Design review of a minibinder against a CMP/dCMP-type deaminase

The target is a eukaryotic CMP/dCMP-type deaminase domain-containing protein, and the binder is a helical chain of 88 residues.

Target sequence: MADNGLDKHYMNLAIIQAHKCIPSVGAFNVGAILVSDDNTTIIHAHSRELPGNTHAEECCFLKLLANTTSDTLAAESLPSPSTTGATIYSTMEPCGERLSGKMPCADLIIKARIRRVVIGASEPPNFISQTVGEAKLKEAGIVYDVMPEFREACLAPNKHLTTQ

Starting binder: MSKSEVRKLIDEIIKGIEPEIERLFKEFFEKYEKAKSAEERKRLIEEYRRKFFSLMEERLKEVGLSLDNPRVRRRVQEAFEIWLDELR

This is the structural model for those sequences.
């Protein structure tokens, strides 16, 4: 249906996923939906759904690759046939930097050969620098779409973290 | 004690000392931003990991938990990483 669009449907599903996050002090509550290029694989995921301080986008890849027993995603497992050309819907901009040393979600998305990322809200300002996730994705040629009508709904699970 | 019970106790400790943790990480990020090399930044991360673990160890003893328990150590490390990656 053209006037409702699949984008709205999947963003609403991503928001539902964000509300499923088990709260953890200081952590973002993010939901993500991965839709394969041929629409036959749809993965729902949320922050910390899997062990190892996992982000929602990361969990989409882990679940797609059936790696539920590892807290790390092997970079050589990407891309796969199901990730190449896929679209990811995320309630928040994918992270561009992780001081813990884990691969940032923007880098995972690039390695997975995702074609398009659709987000509802950017990361809040931080003390170090502006977020670089959007810039990395655009530089890699990934279509980056924002749905501003979903911004408030996407930020709602993260009111404990938003400062500006 | 189950994994769920250990996580809950540790999360309760963290909530109880959240202002101290916030001050620790505010100090960390101020120094991190001023650091002039990758080596200095790596050193700062390790220094503040030790400070975070020390802060947690005092409170863990009060509830009968120890960093010698791998489940406890893993959850404390995970909490440290969340603060590194998420709040700035």
């Amino acid at each position: 249906m053209a006037d409702n669009g699949l984008d709205k449907h999947y963003m609403n599903l991503a928001i539902i996923q964000a509300h499923k996050c088990i709260p953890s002090v200081g952590a973002f509550n993010v939901g993500a939906i991965l839709v394969s290029d041929d629409n036959t694989t749809i993965i729902h995921a949320h922050s910390r759904e899997l062990p190892g301080n996992t982000h929602a986008e990361e969990c989409c890849f882990l679940k797609l690759l059936a790696n539920t027993t590892s807290d790390t995603l092997a970079a050589e497992s990407l891309p796969s046939p199901s990730t190449t050309g896929a679209t990811i819907y995320s309630t928040m901009e994918p992270c561009g930097e992780r001081l813990s040393g884990k691969m940032p979600c923007a880098d995972l998305i690039i390695k997975a050969r995702i074609r398009r990322v659709v987000i509802g809200a950017s990361e809040p300002p931080n003390f170090i620098s502006q977020t670089v996730g959007e810039a990395k994705l655009k530089e890699a040629g990934i279509v980056y779409d924002v749905m501003p009508e979903f911004r408030e709904a996407c930020l709602a699970p993260n009111k404990h973290l938003t400062t500006q | 004690m189950s994994k769920s019970e250990v996580r809950k106790l540790i999360d309760e400790i963290i909530k109880g000392i959240e202002p101290e943790i916030e001050r620790l990480f505010k100090e960390f990020f101020e120094k991190y931003e001023k650091a002039k090399s990758a080596e200095e930044r790596k050193r700062l991360i390790e220094e503040y990991r030790r400070k975070f673990f020390s802060l947690m160890e005092e409170r863990l003893k009060e509830v009968g938990l120890s960093l010698d328990n791998p489940r406890v150590r893993r959850r404390v490390q995970e909490a440290f990483e969340i603060w590194l990656d998420e709040l700035r």

The starting design sits against target loops, using mainly helices 1 and 3. Binder I14, K15 and W83 gather around target V25, while binder F29, Y32 and L84 meet target L99. Binder I82 rests on the target's A27 and N53. Binder D85 forms a salt bridge with target R98 and hydrogen bonds to target L99 and S100, and the binder's tail reaches target H55 through E86 and target E97 through R88.

All structures and effects described here come from computational prediction, and none is measured. Each step edits the binder and is compared with the reference, the best design up to that point.

Step 1. E86Y is predicted to bind worse. The glutamate, in the tail after helix 3, lies against target A27 and F28 and hydrogen bonds to target H55. With tyrosine the binder has no reliable placement, so its new contacts cannot be read. A rigid aromatic ring may fit this spot poorly.

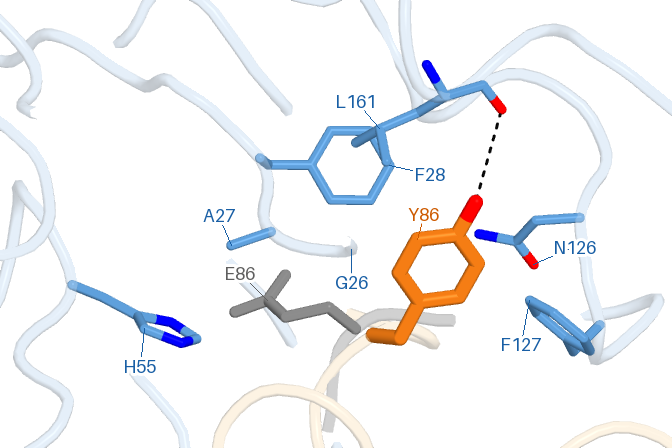
E86Y beside target A27, F28 and H55, with the old side chain in gray, the new one in orange and target residues in blue. Each close-up shows one of several predicted models, with close polar atoms joined by dashes; the discussion ignores those that don't recur across predictions.

Step 2. R59K leaves predicted binding about the same. Neither side chain makes a lasting target contact from this helix 2 position, and the swap preserves the positive charge. The reference keeps arginine.

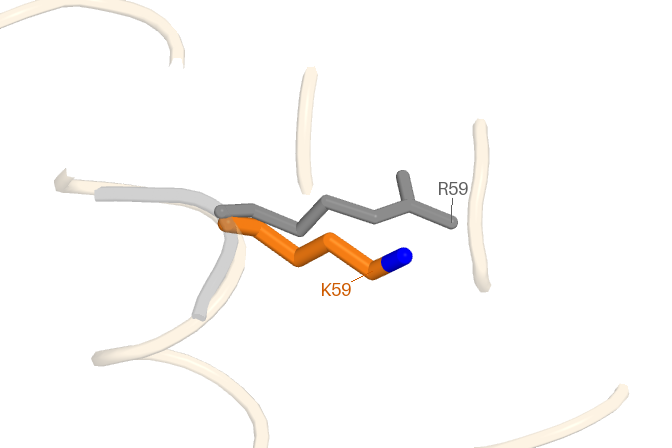
R59K, with no target residue near enough to be drawn.

Step 3. R74T ranks level with the reference and is not kept. Neither residue engages the target steadily from this point on helix 3. The salt bridge between binder R88 and target E97 disappears, which suggests that the pair contributes little.

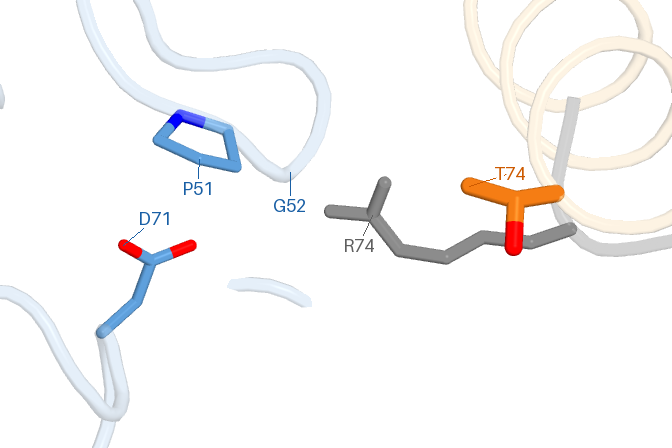
R74T with target P51, G52 and D71.

Step 4. D11Q is expected to enhance affinity and becomes the reference. The aspartate on helix 1 has no stable contact, whereas glutamine lies against target S24 and hydrogen bonds to both S24 and the backbone of target V25. The longer, neutral side chain probably reaches polar groups that aspartate misses, and its amide can donate hydrogen bonds as well as accept them.

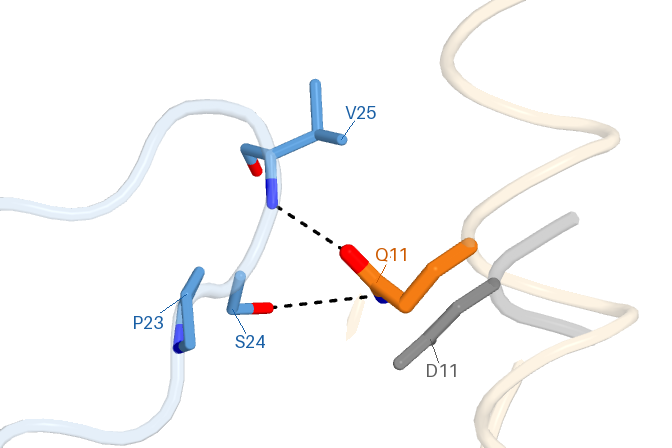
D11Q with target P23, S24 and V25.

Step 5. R7K + I82R + D85E brings a large predicted loss. In the reference, binder R7 hydrogen bonds to the backbone of target P23, binder I82 covers target A27 and N53, and binder D85 holds the target's R98–S100 loop. The variant has no dependable binding mode. A charge in place of a packing residue, or a longer acid in a close hydrogen-bond network, could be responsible, but the three edits cannot be separated.

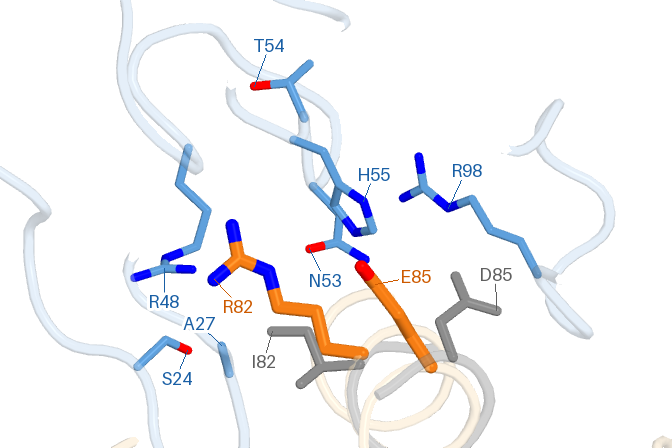
D85E and I82R, with the variant laid onto the earlier design's pose, near target A27, N53 and R98.

Step 6. W83F is predicted to bind far better and is carried forward. In the reference, this helix 3 tryptophan only grazes target V25, while phenylalanine packs against it. The smaller, wholly nonpolar ring likely settles more closely on the valine. The gain comes despite loss of the salt bridge from binder R88 to target E97.

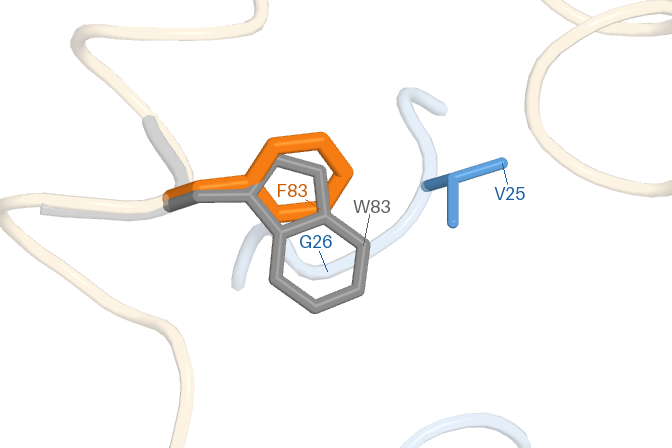
W83F with target V25 and G26.

Step 7. F29L + L84A + R88G scores below the reference. Binder positions 29 and 84 both keep contact with target L99, adding target F127 and S100 respectively, and the terminal glycine touches the target as lightly as the arginine does. Binder I45 and E78 gain contacts, but binder E18 leaves target V25 and binder D85 no longer packs against target S100. Smaller side chains may cover target L99 less well, although no single edit can be blamed.

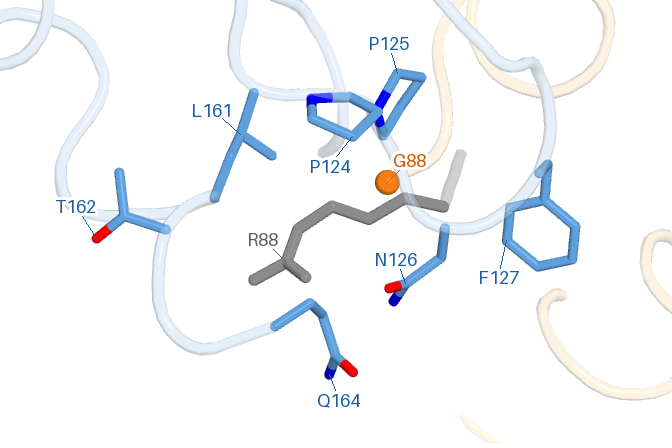
R88G near target N126 and F127.

Step 8. E86N is expected to reduce affinity. The glutamate contacts target A27 and hydrogen bonds to target H55 and the backbone of target F28. Asparagine instead bonds to the backbone of target G26 and rests against F28. These substitutes apparently fall short of the contacts the longer glutamate makes in this version of the tail.

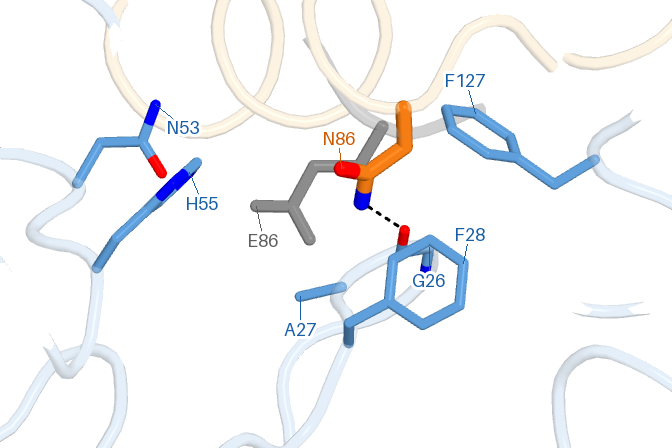
E86N with target G26, A27, F28 and H55.

Step 9. Y32E ranks far lower. The helix 1 tyrosine lies against target L99 and I128, a nonpolar surface suited to an aromatic ring. With glutamate the binder adopts a different pose, in which the new residue merely brushes target N53. Replacing the ring with a charge plausibly removes a contact that orients the binder.

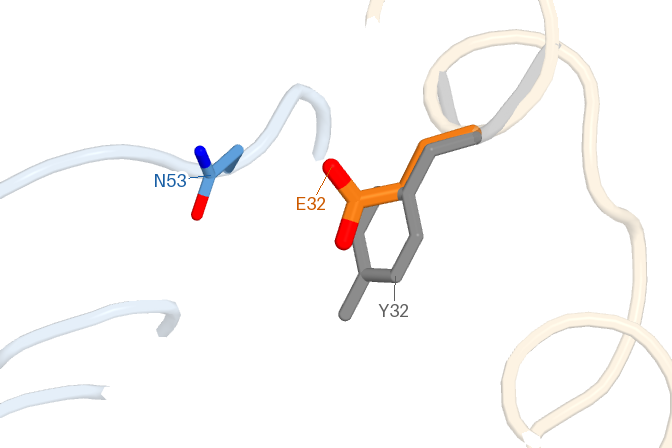
Y32E near target N53, with the old binder laid onto the new pose.

Step 10. E30Q makes no appreciable predicted difference. Neither the acid nor the amide has a persistent target contact from this helix 1 position, so the charge seems unimportant to the interface. The reference is unchanged.

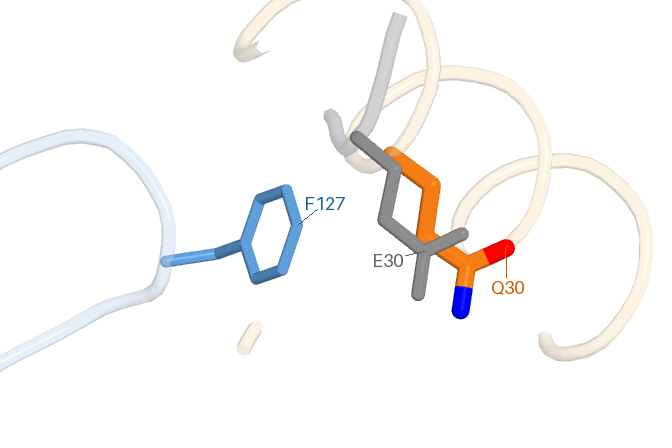
E30Q with target F127.

Step 11. E81D + E86R + L87G gives a predicted gain, and all three edits enter the reference. Binder D81 keeps the contact with target S100. Binder R86 gives up the glutamate's hydrogen bonds and only skims target F28 and S129. Where binder L87 hardly meets target G26, glycine forms a backbone-to-backbone hydrogen bond with target F28.

Nearby, binder R88 bonds through backbone to target H55, and binder F83 and L84 extend to target G26 and S100 respectively. Binder K15 loses target V25, and binder D85 loses its salt bridge to target R98. Glycine's flexibility may let the tail settle closer and make E86 dispensable, but no edit is tested alone.

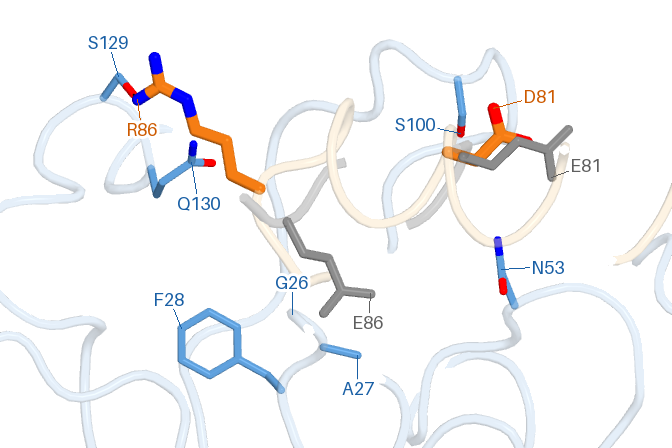
E86R and E81D with target F28, S100 and S129.

Step 12. I14V scores on a par with the reference, which retains isoleucine. Both branched, nonpolar side chains reach target V25 from helix 1, so the extra carbon appears unnecessary.

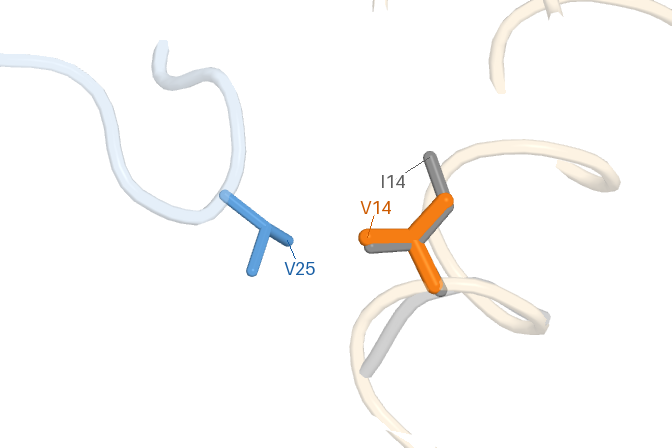
I14V with target V25.

Step 13. E18L is predicted to bind about as well and is not adopted. Leucine contacts target V25 as glutamate does, and binder K15 returns to that valine. The glutamate's hydrocarbon stem may already supply what this helix 1 position can offer.

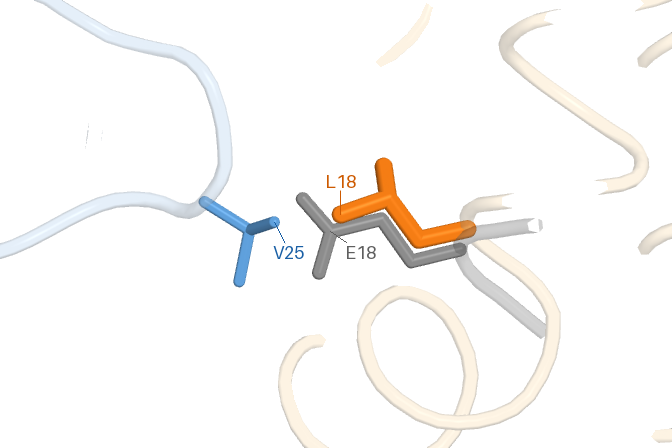
E18L with target V25.

Step 14. Q11L is expected to reduce affinity sharply. Leucine cannot make glutamine's hydrogen bond to the backbone of target V25, and it scarcely touches target S24 or V25. Binder R7 also loses its bond to target P23. Together with step 4, this suggests that the position needs both reach and a hydrogen-bond donor.

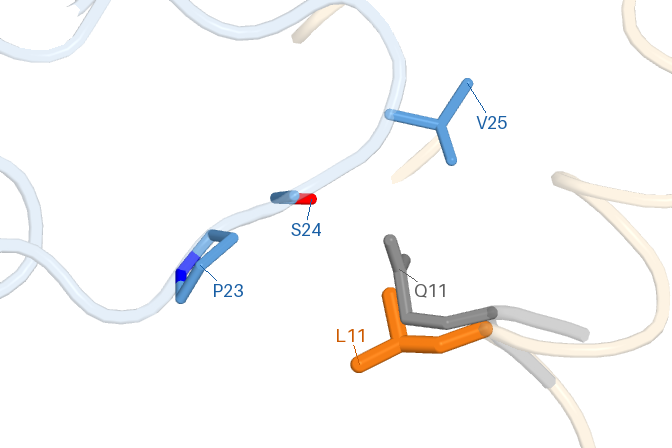
Q11L with target P23, S24 and V25.

Step 15. D85I scores far below the reference. The helix 3 aspartate sits against target R98 and S100, accepting hydrogen bonds from the backbone of L99 and S100 and from the serine side chain. Isoleucine offers no acceptor, and the binder's position becomes uncertain. Since this reference lacks the salt bridge to target R98, the lost hydrogen bonds are the likelier cause.

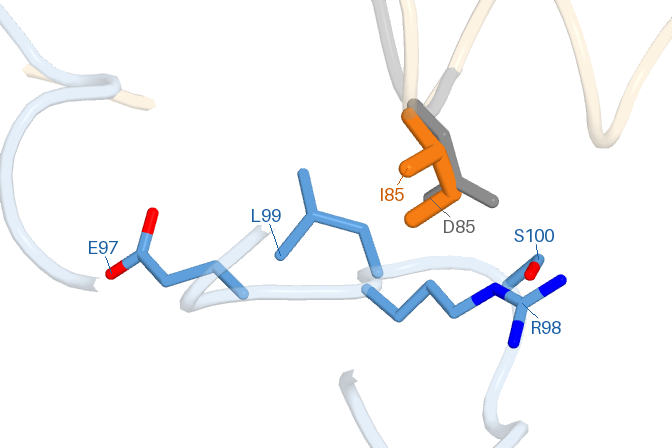
D85I, with the variant laid onto the earlier design's pose, beside target R98, L99 and S100.

Step 16. L84W is predicted to bind much worse. The leucine fits against target L99 and S100, immediately beside binder D85, and with tryptophan no trustworthy pose emerges. The bulky ring may crowd this loop and disturb the neighbouring hydrogen bonds.

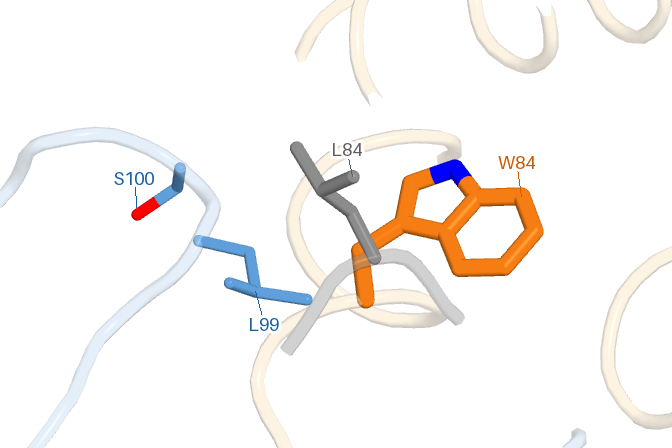
L84W with target L99 and S100.

Step 17. Y32M + E78K + D81F produces a large predicted loss. In the reference, binder Y32 meets target L99, binder E78 contacts target N53 and shares a backbone hydrogen bond with it, and binder D81 touches target S100. The variant cannot be placed with confidence. Losing the tyrosine ring would be consistent with step 9, but the charge reversal or the new phenylalanine could matter just as much.

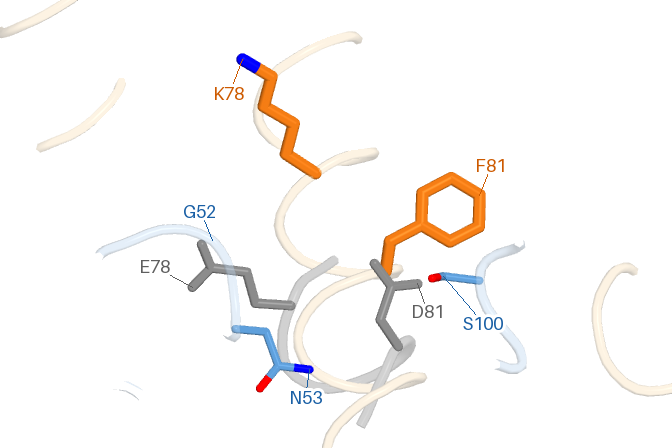
D81F and E78K with target G52, N53 and S100.

Step 18. I82A ranks far lower. Isoleucine spans target G26, A27 and N53 from helix 3, while alanine makes only a faint contact with N53. Binder E78 also loses target N53, and binder R7 loses target P23. Binder D85 gains a hydrogen bond to target N53 and a salt bridge to target R98, but these do not compensate. The isoleucine's bulk probably seats the helix between the loops.

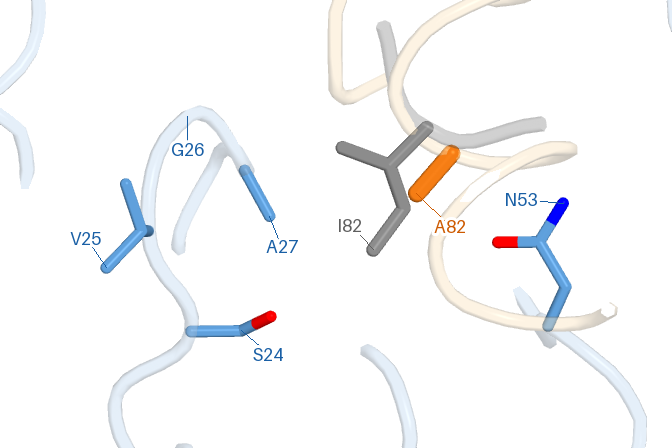
I82A with target G26, A27 and N53.

The best design is the reference from step 11, carrying D11Q + E81D + W83F + E86R + L87G. It is predicted to bind far better than the start, and its interface is modelled with confidence.

Final binder: MSKSEVRKLIQEIIKGIEPEIERLFKEFFEKYEKAKSAEERKRLIEEYRRKFFSLMEERLKEVGLSLDNPRVRRRVQEAFDIFLDRGR

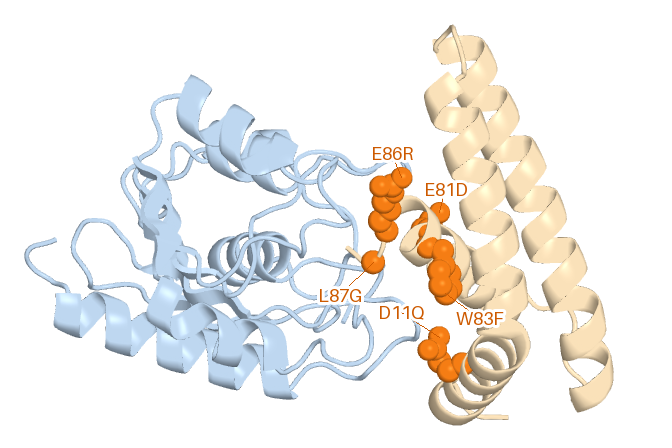
The whole final complex, with the target in pale blue, the binder in pale orange and side chains that differ from the start as orange spheres.

The predictions favor a binder that combines fitted nonpolar contacts with hydrogen bonds to the backbone of the target's loops. Around target S24–A27 and N53, they favor glutamine at binder position 11, phenylalanine over tryptophan at 83, and the bulk of isoleucine at 82. Binder R7 adds a bond to target P23, though it is never tested alone. Around target R98–S100, they favor aspartate at binder position 85, leucine at 84 and tyrosine at 32. The tail with G87 bonds through backbone to target F28 and H55, but its benefit is established only for the three combined edits.

Binder positions 14, 18, 30, 59 and 74 tolerate the replacements tried, and salt bridges to target E97 and R98 appear dispensable. The predictions argue against aliphatic residues at binder positions 11 and 85, an acid at 32, a very small side chain at 82 and a large ring at 84. They also disfavor tyrosine or asparagine at 86 in the original tail.